Mutating a nanobody against a Methylobacterium DnaA N-terminal domain protein

The target is a DnaA N-terminal domain-containing protein from an unclassified Methylobacterium. Its sequence is: MHVDESVSGGGGSGGGNGSTEAAAAWGRVKRRLRAELGEDVFASWFARLELDCVVGGTARLTVPTRFLKSWIESHYLDRVLNTFKAEVEEIGRIEVGVRGTTAPVRPTRSRRHASLTLS

The site is a mostly helical surface where aromatic and aliphatic side chains lie among polar and charged ones. The binder is a nanobody, which starts as: QVQLVESVGGLVQPGDSLRLSCAASGPGFSRYHMAWFRQVPGKEREFVSHILREGITLYADSVEGRFTISRDSAKRTVYLQMNTLAPEDTAAYYCAASRVVLVSDSDIDYVDSWGQGTLVTVSS

Structure prediction before any mutation:
Amino acid sequence: MHVDESVSGGGGSGGGNGSTEAAAAWGRVKRRLRAELGEDVFASWFARLELDCVVGGTARLTVPTRFLKSWIESHYLDRVLNTFKAEVEEIGRIEVGVRGTTAPVRPTRSRRHASLTLS
Amino acid sequence: QVQLVESVGGLVQPGDSLRLSCAASGPGFSRYHMAWFRQVPGKEREFVSHILREGITLYADSVEGRFTISRDSAKRTVYLQMNTLAPEDTAAYYCAASRVVLVSDSDIDYVDSWGQGTLVTVSS
């Protein structure tokens, strides 16, 4: 048991120390992205972006659609990495997955790529 | 606040084409992403197509390859070209403007402005 259960600034609750620290850092990353980019851009591209886990210096993030994954990877990957690294120095890589699948096994044939609808 | 007015829809035969237009009035058209939704009575309003202010286009699976969305900033107008119409395309069509990118039917609350809707009927 550690004595920092009342530490201010923590965003997440429960979990292990590394998990709790990563969740809190992710909250700060999202707040910074909102401040730098504005509400409309944040709501469009980052509000649905969630932290899944951090393993071996890789932060695995998720979005609800393949379109959002592609857009973030093409336009925002470096910004997300640099912002997250400023909060957690050990982060050296970002991976983005699509929610509704377990990581590598979501069947791509369930819907066409150009659809906004993902099921 | 942008206001949106759709063109008159129509009654067409299967296989026909129809083009809808949506005229925008009010400030800031260039800041909006534009979309088309449709609704069959008794069902939820469903996403059809989206054109981002950056020019990227998105389509529902059911219409991709048949429908084309475009915009003309000088005319402040959004178009939906509907080809190869089928009875399943019968619906009220709504133009929508949003400052937030829409990615699913559940994003309907992000829409800032709606048109009044226009009926398209494809006879069976």
């Amino acid at each position: 048991m550690h004595v920092d259960e009342s530490v201010s600034g923590g965003g997440g609750s429960g979990g292990g120390n590394g998990s709790t620290e990563a969740a809190a850092a992710w909250g700060r990353v999202k707040r910074r992205l909102r401040a730098e980019l504005g509400e409309d851009v944040f709501a469009s591209w980052f509000a649905r972006l969630e932290l899944d886990c951090v393993v071996g210096g890789t932060a695995r993030l998720t979005v609800p659609t393949r379109f959002l994954k592609s857009w973030i990877e093409s336009h925002y990957l470096d910004r997300v990495l640099n912002t997250f690294k400023a909060e957690v120095e050990e982060i050296g890589r970002i991976e983005v997955g699509v929610r509704g699948t377990t990581a590598p096994v979501r069947p791509t044939r369930s819907r066409r790529h150009a659809s906004l609808t993902l099921s | 606040q942008v206001q949106l007015v759709e063109s008159v829809g129509g009654l067409v035969q299967p296989g026909d084409s129809l083009r809808l237009s949506c005229a925008a009035s009010g400030p800031g058209f260039s800041r909006y992403h534009m979309a088309w939704f449709r609704q069959v009575p008794g069902k939820e309003r469903e996403f059809v197509s989206h054109i981002l202010r950056e020019g990227i286009t998105l389509y529902a699976d059911s219409v991709e390859g048949r429908f084309t969305i475009s915009r003309d900033s000088a005319k402040r107008t959004v178009y939906l070209q509907m080809n190869t119409l089928a009875p399943e395309d019968t619906a009220a069509y709504y133009c929508a403007a949003s400052r937030v990118v829409l990615v699913s039917d559940s994003d309907i609350d992000y829409v800032d402005s709606w048109g009044q809707g226009t009926l398209v009927t494809v006879s069976s």

Residues are numbered sequentially along each chain, not by an antibody scheme. All structures and binding effects described here are predicted by computation, and none has been measured in a laboratory.

At the start, the binder's CDR2 loop lies against target Trp45, Phe67 and Trp71. Its CDR3 loop covers target Ala43, Ser44, Trp45 and Arg48 and extends to Thr65, Phe67 and Leu68. Each step makes one mutation in the incumbent, the best design so far.

Does Tyr110→Asp, in CDR3, reduce how well the binder holds the target? Yes, the predicted hold is greatly reduced. Tyr110 rests against target Ala43, and with aspartate there is no reliable model of the complex. A short, charged side chain is probably a poor replacement for a ring beside alanine's nonpolar methyl group. The starting design remains the incumbent.

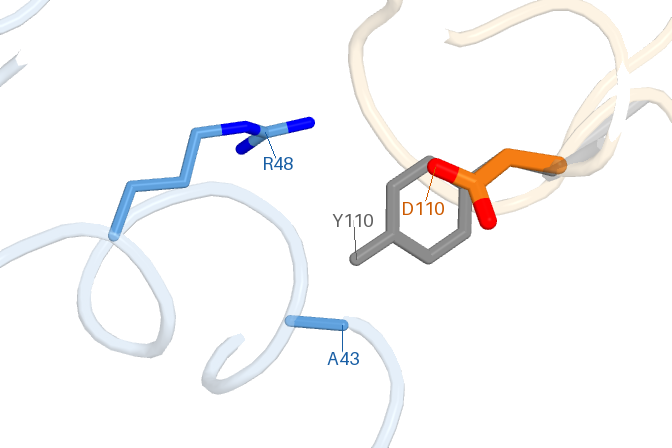
Tyr110→Asp near target Ala43 and Arg48, with the old side chain in gray, the new one in orange and target residues in blue. In every panel, a dashed line is a polar contact in that particular model; the text counts only contacts that most of the models share.

True or false: with Val101→Ile, in CDR3, the binder no longer binds as well as the incumbent. True, it is predicted to bind less well. Like valine, isoleucine contacts target Ser44 and Trp45 and hydrogen-bonds through its backbone to Ser44 and Arg48. However, the binder shifts, and its Val103 loses contact with target Arg48. The extra carbon may be more than this space comfortably holds, and valine stays.

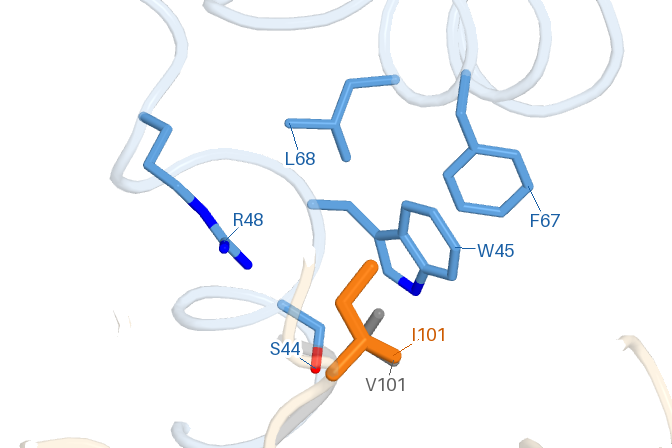
Val101→Ile with target Ser44, Trp45, Arg48, Phe67 and Leu68.

What does Val101→Leu do to complex formation? Complex formation is predicted to be strongly disfavoured. Valine sits against target Ser44 and Trp45, whereas the leucine variant cannot be placed with confidence and is dropped. Both residues are hydrophobic, but leucine is longer and branches farther from the backbone, which suggests that shape matters here.

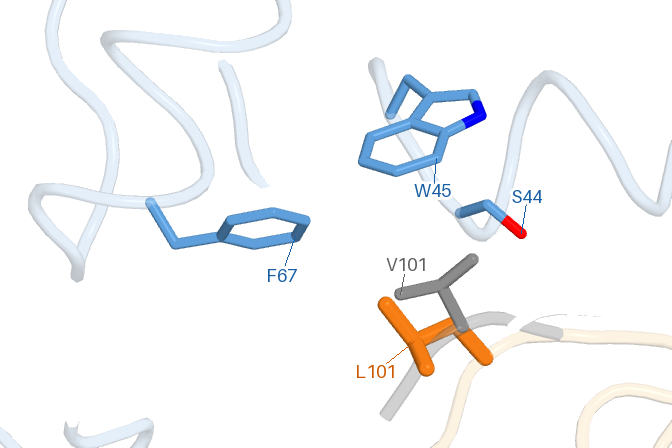
Val101→Leu with target Ser44, Trp45 and Phe67.

Is binding worse or better with Ile56→Val, in CDR2? Better, according to the prediction. Valine keeps isoleucine's contacts with target Phe67 and Trp71, while the binder shifts and its Leu52 now reaches Trp71 too. Removing a carbon may let the loop settle more closely against these rings. This variant becomes the incumbent.

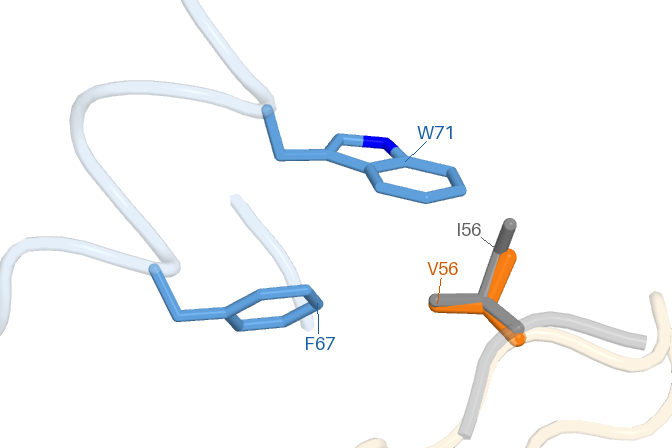
Ile56→Val beside target Phe67 and Trp71.

Would you expect Val101→Pro to improve, impair or maintain binding? It is expected to impair binding severely. Valine's backbone hydrogen-bonds to target Ser44 and Arg48, but with proline no dependable arrangement emerges. Proline lacks an amide hydrogen and restricts the backbone, and either feature could upset that bonding. The incumbent stands.

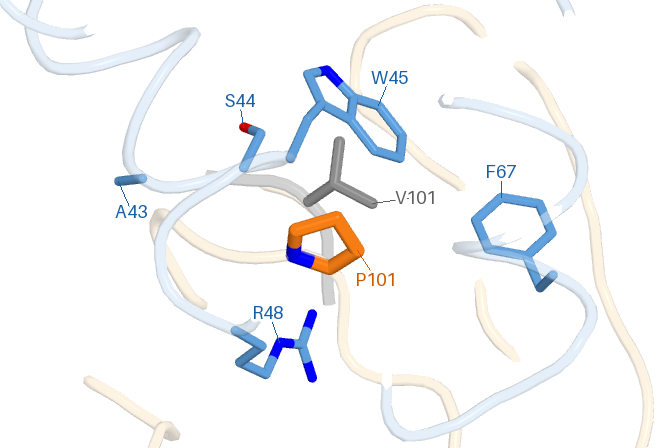
Val101→Pro with target Ala43, Ser44, Trp45, Arg48 and Phe67.

Does Leu58→Asp, in CDR2, loosen the binder's hold? No, the predicted hold becomes firmer. Aspartate touches target Phe67 as leucine does, and binder His50 now meets that ring as well. Meanwhile, packing is lost between binder Arg99 and target Asp40, and between binder Val103 and target Arg48. A shorter side chain may ease the fit around Phe67, though these mixed changes do not fully explain the gain. Asp58 joins Val56 in the incumbent.

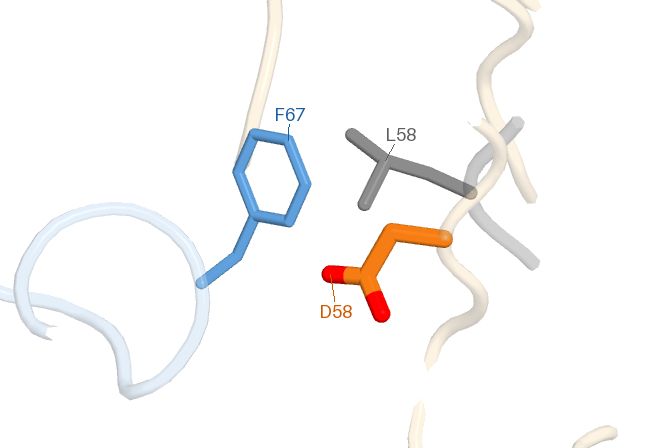
Leu58→Asp beside target Phe67.

True or false: with Asp107→Asn, in CDR3, binding falls below the incumbent's. True, computed binding is weaker. Aspartate forms a salt bridge with target Arg48, while asparagine, similar in size but neutral, finds no lasting partner. The binder shifts, its Val101 losing the backbone bond to Arg48 and its Val103 leaving target Phe67. Binder Asp105, Ser106 and Tyr110 gain contacts with target Pro64, Arg48 and Ala43, respectively, but these apparently cannot replace the charge pair. Asp107 stays.

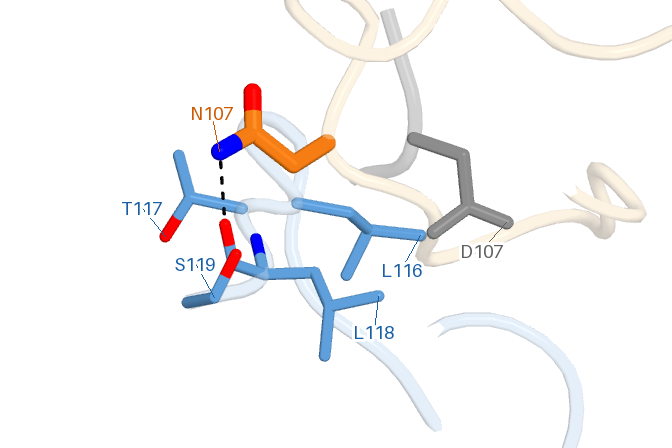
Asp107→Asn, drawn with target Leu116, Thr117, Leu118 and Ser119.

How does Val101→Pro affect complex formation now that the binder carries Asp58? Complex formation is again predicted to be heavily disfavoured. Valine still bonds through its backbone to target Ser44 and Arg48, and proline again yields no trustworthy complex. The change in CDR2 does not seem to relax the demands on this CDR3 backbone, and valine is kept.

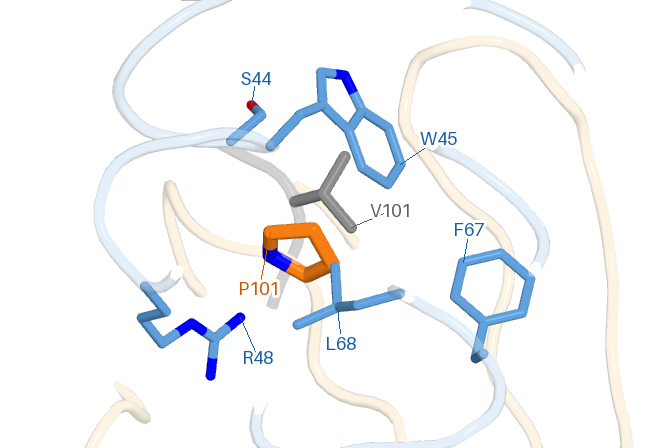
Val101→Pro with target Ser44, Trp45, Arg48, Phe67 and Leu68.

Is binding worse or better with Leu52→Ile, in CDR2? Modelled binding is better. Both isomers lie against target Trp45, Phe67 and Trp71, but with isoleucine, binder Glu54 also contacts Trp71. Moving the branch nearer the backbone plausibly refines the fit against this aromatic cluster without adding bulk. Ile52 is carried forward with Val56 and Asp58.

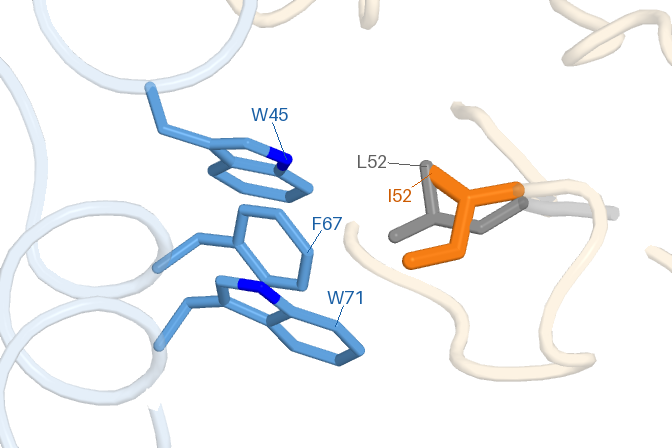
Leu52→Ile beside target Trp45, Phe67 and Trp71.

Is His50→Lys, in CDR2, likely to improve, impair or maintain binding? It is predicted to impair binding greatly. Lysine keeps histidine's contact with target Phe67, but the binder moves. Its Arg99 loses the salt bridge to target Asp40 that the incumbent has by now, and its Val103 trades target Phe67 for Arg48. A long, flexible cation may sit less well here than a compact ring, with effects that reach CDR3. His50 remains.

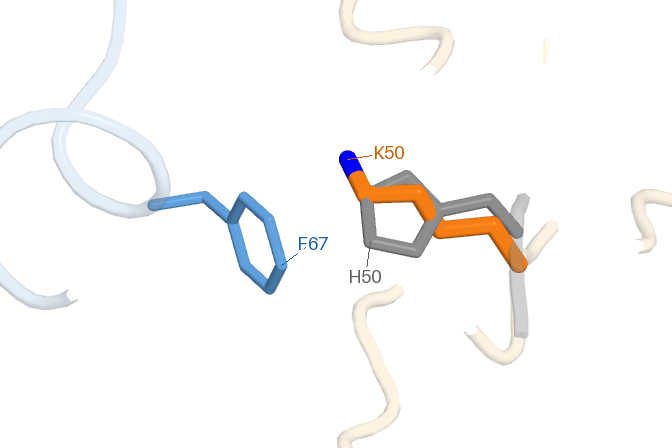
His50→Lys beside target Phe67.

Does Arg99→Tyr, in CDR3, reduce the hold on the target? Yes, the computed hold is much weaker. Arginine pairs with target Asp40, and the tyrosine variant has no convincing placement. Tyrosine can donate a hydrogen bond but has no positive charge to offer the carboxylate, which likely accounts for the loss. The mutation is discarded.

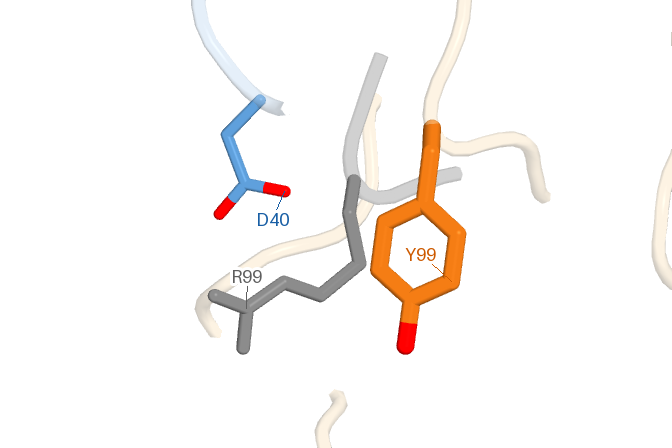
Arg99→Tyr near target Asp40.

True or false: with Val100→Tyr, in CDR3, the binder falls short of the incumbent. True, it is predicted to bind far less well. Valine nestles against target Ala43 and Ser44, while tyrosine leaves the binder's position uncertain. Such small target side chains suggest a close approach to the helix, with little room for a large ring. Val100 is retained.

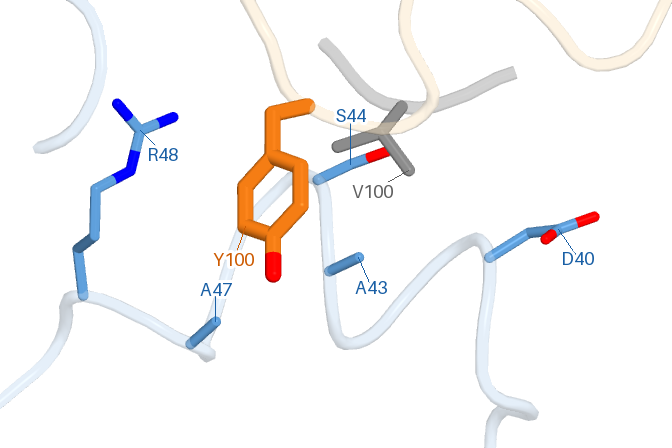
Val100→Tyr with target Asp40, Ala43, Ser44, Ala47 and Arg48.

What do you predict for complex formation with Arg99→Leu? It is computed to be strongly disfavoured. Leucine cannot reproduce arginine's salt bridge to target Asp40, and no reliable bound structure results. An aliphatic and an aromatic replacement both fare badly, pointing to arginine's charge and reach as the useful features. The incumbent is unchanged.

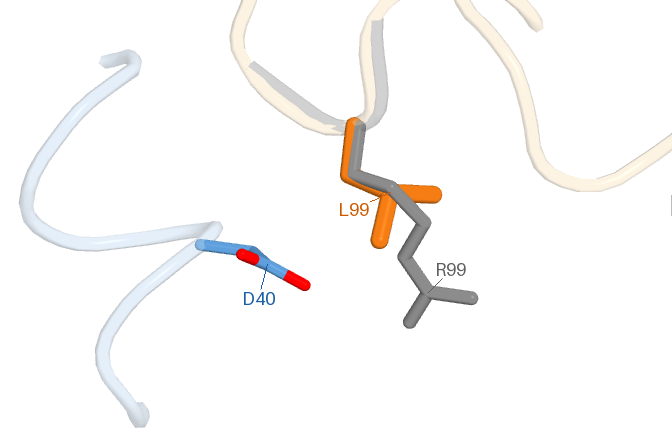
Arg99→Leu near target Asp40.

Is binding worse or better with Asp58→Phe, in CDR2? Predicted binding is far worse. Phenylalanine retains aspartate's contact with target Phe67 and adds Thr65, while binder Val101 gains target Phe67 and binder Val103 gains target Arg48. Yet binder His50 loses its contact with Phe67. That contact appears with aspartate and is absent with the larger leucine and phenylalanine, so bulk here may keep His50 from the ring. Asp58 stays.

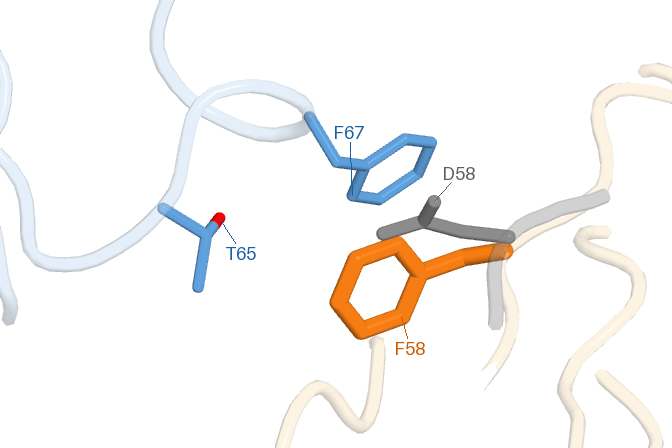
Asp58→Phe beside target Thr65 and Phe67.

Would you estimate that Tyr110→His improves, impairs or maintains binding? It is expected to maintain binding at about the same level. In this incumbent, Tyr110 only grazes target Ala43 and Ala47, so little seems lost when histidine makes no persistent contact. The earlier aspartate result may reflect its charge or lack of a ring, although it comes from a different incumbent. With no clear gain, tyrosine is kept.

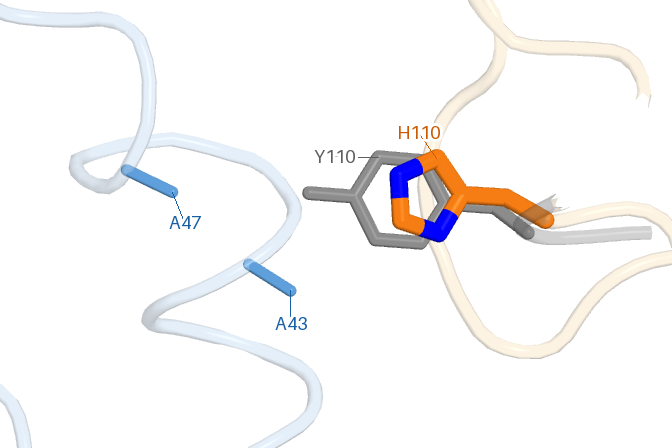
Tyr110→His near target Ala43 and Ala47.

Does Ile52→Tyr weaken the binder's hold? Yes, the predicted hold drops sharply. Isoleucine fits against target Trp45, Phe67 and Trp71, but the tyrosine variant cannot be positioned reliably. Aromatic rings often pack well together, yet this space, which accepts leucine and isoleucine, is probably too tight for a ring with a polar hydroxyl. Ile52 remains.

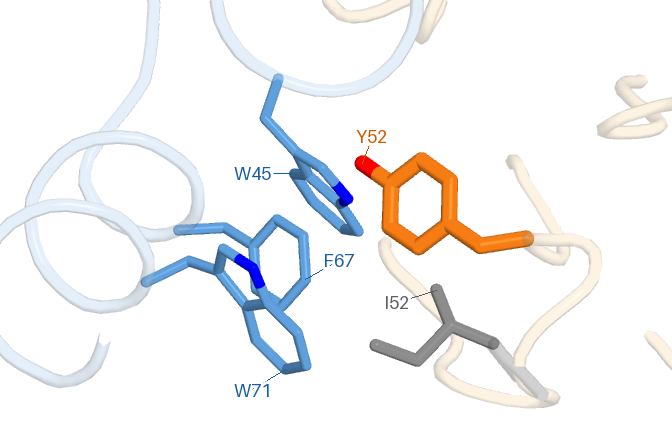
Ile52→Tyr beside target Trp45, Phe67 and Trp71.

True or false: with Val101→Gln, the binder no longer matches the incumbent. True, modelled binding is much poorer. Valine packs against target Ser44 and Trp45, whereas glutamine gives no credible complex. It is longer and polar, so it probably fits badly beside Trp45, in a space where even isoleucine is unfavourable. Valine stays.

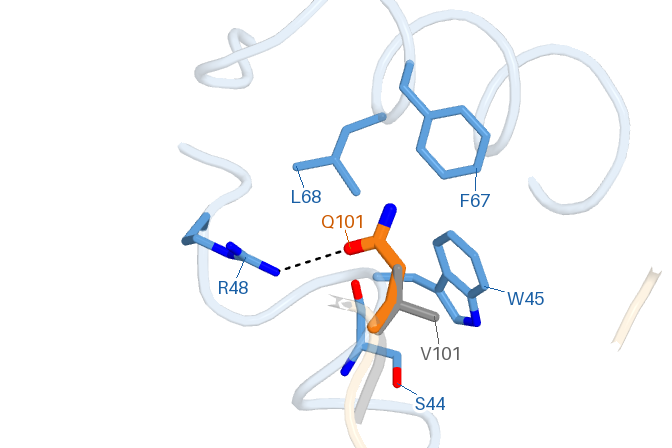
Val101→Gln with target Ser44, Trp45, Arg48, Phe67 and Leu68.

The best design overall carries Leu52→Ile, Ile56→Val and Leu58→Asp, all in CDR2. It is predicted to bind far better than the starting nanobody, and its interface is modelled with confidence. Its sequence is: QVQLVESVGGLVQPGDSLRLSCAASGPGFSRYHMAWFRQVPGKEREFVSHIIREGVTDYADSVEGRFTISRDSAKRTVYLQMNTLAPEDTAAYYCAASRVVLVSDSDIDYVDSWGQGTLVTVSS

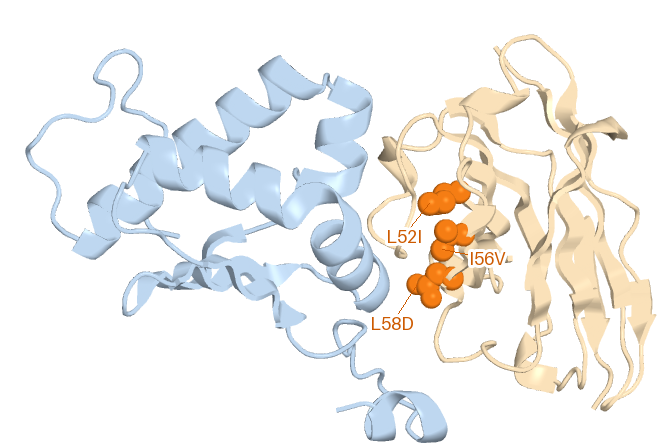
The whole final complex, with the target in pale blue, the binder in pale orange and the side chains that differ from the start as orange spheres.

Against the target's aromatic cluster of Trp45, Phe67 and Trp71, the predictions favour compact CDR2 side chains: branched, hydrophobic Ile52 and Val56, with His50 and the short Asp58 beside target Phe67. Binder Glu54 also touches target Trp71, and framework Asp61 forms a salt bridge with target Arg66, though no step tests either position.

In CDR3, the predictions favour a small valine at 100 against target Ala43 and Ser44, and another at 101, where the backbone bonds to target Ser44 and Arg48. The untested binder Val103 covers target Thr65, Phe67 and Leu68. Complementary charges complete the interface, with binder Arg99 facing target Asp40 and binder Asp107 facing target Arg48, while binder position 110 accepts tyrosine or histidine.

The predictions argue against neutralizing binder positions 99 or 107, placing large rings at 52, 58 or 100, introducing lysine at 50 or aspartate at 110, and putting proline or a longer side chain at 101. On this surface they favour a close fit and paired charges over added bulk.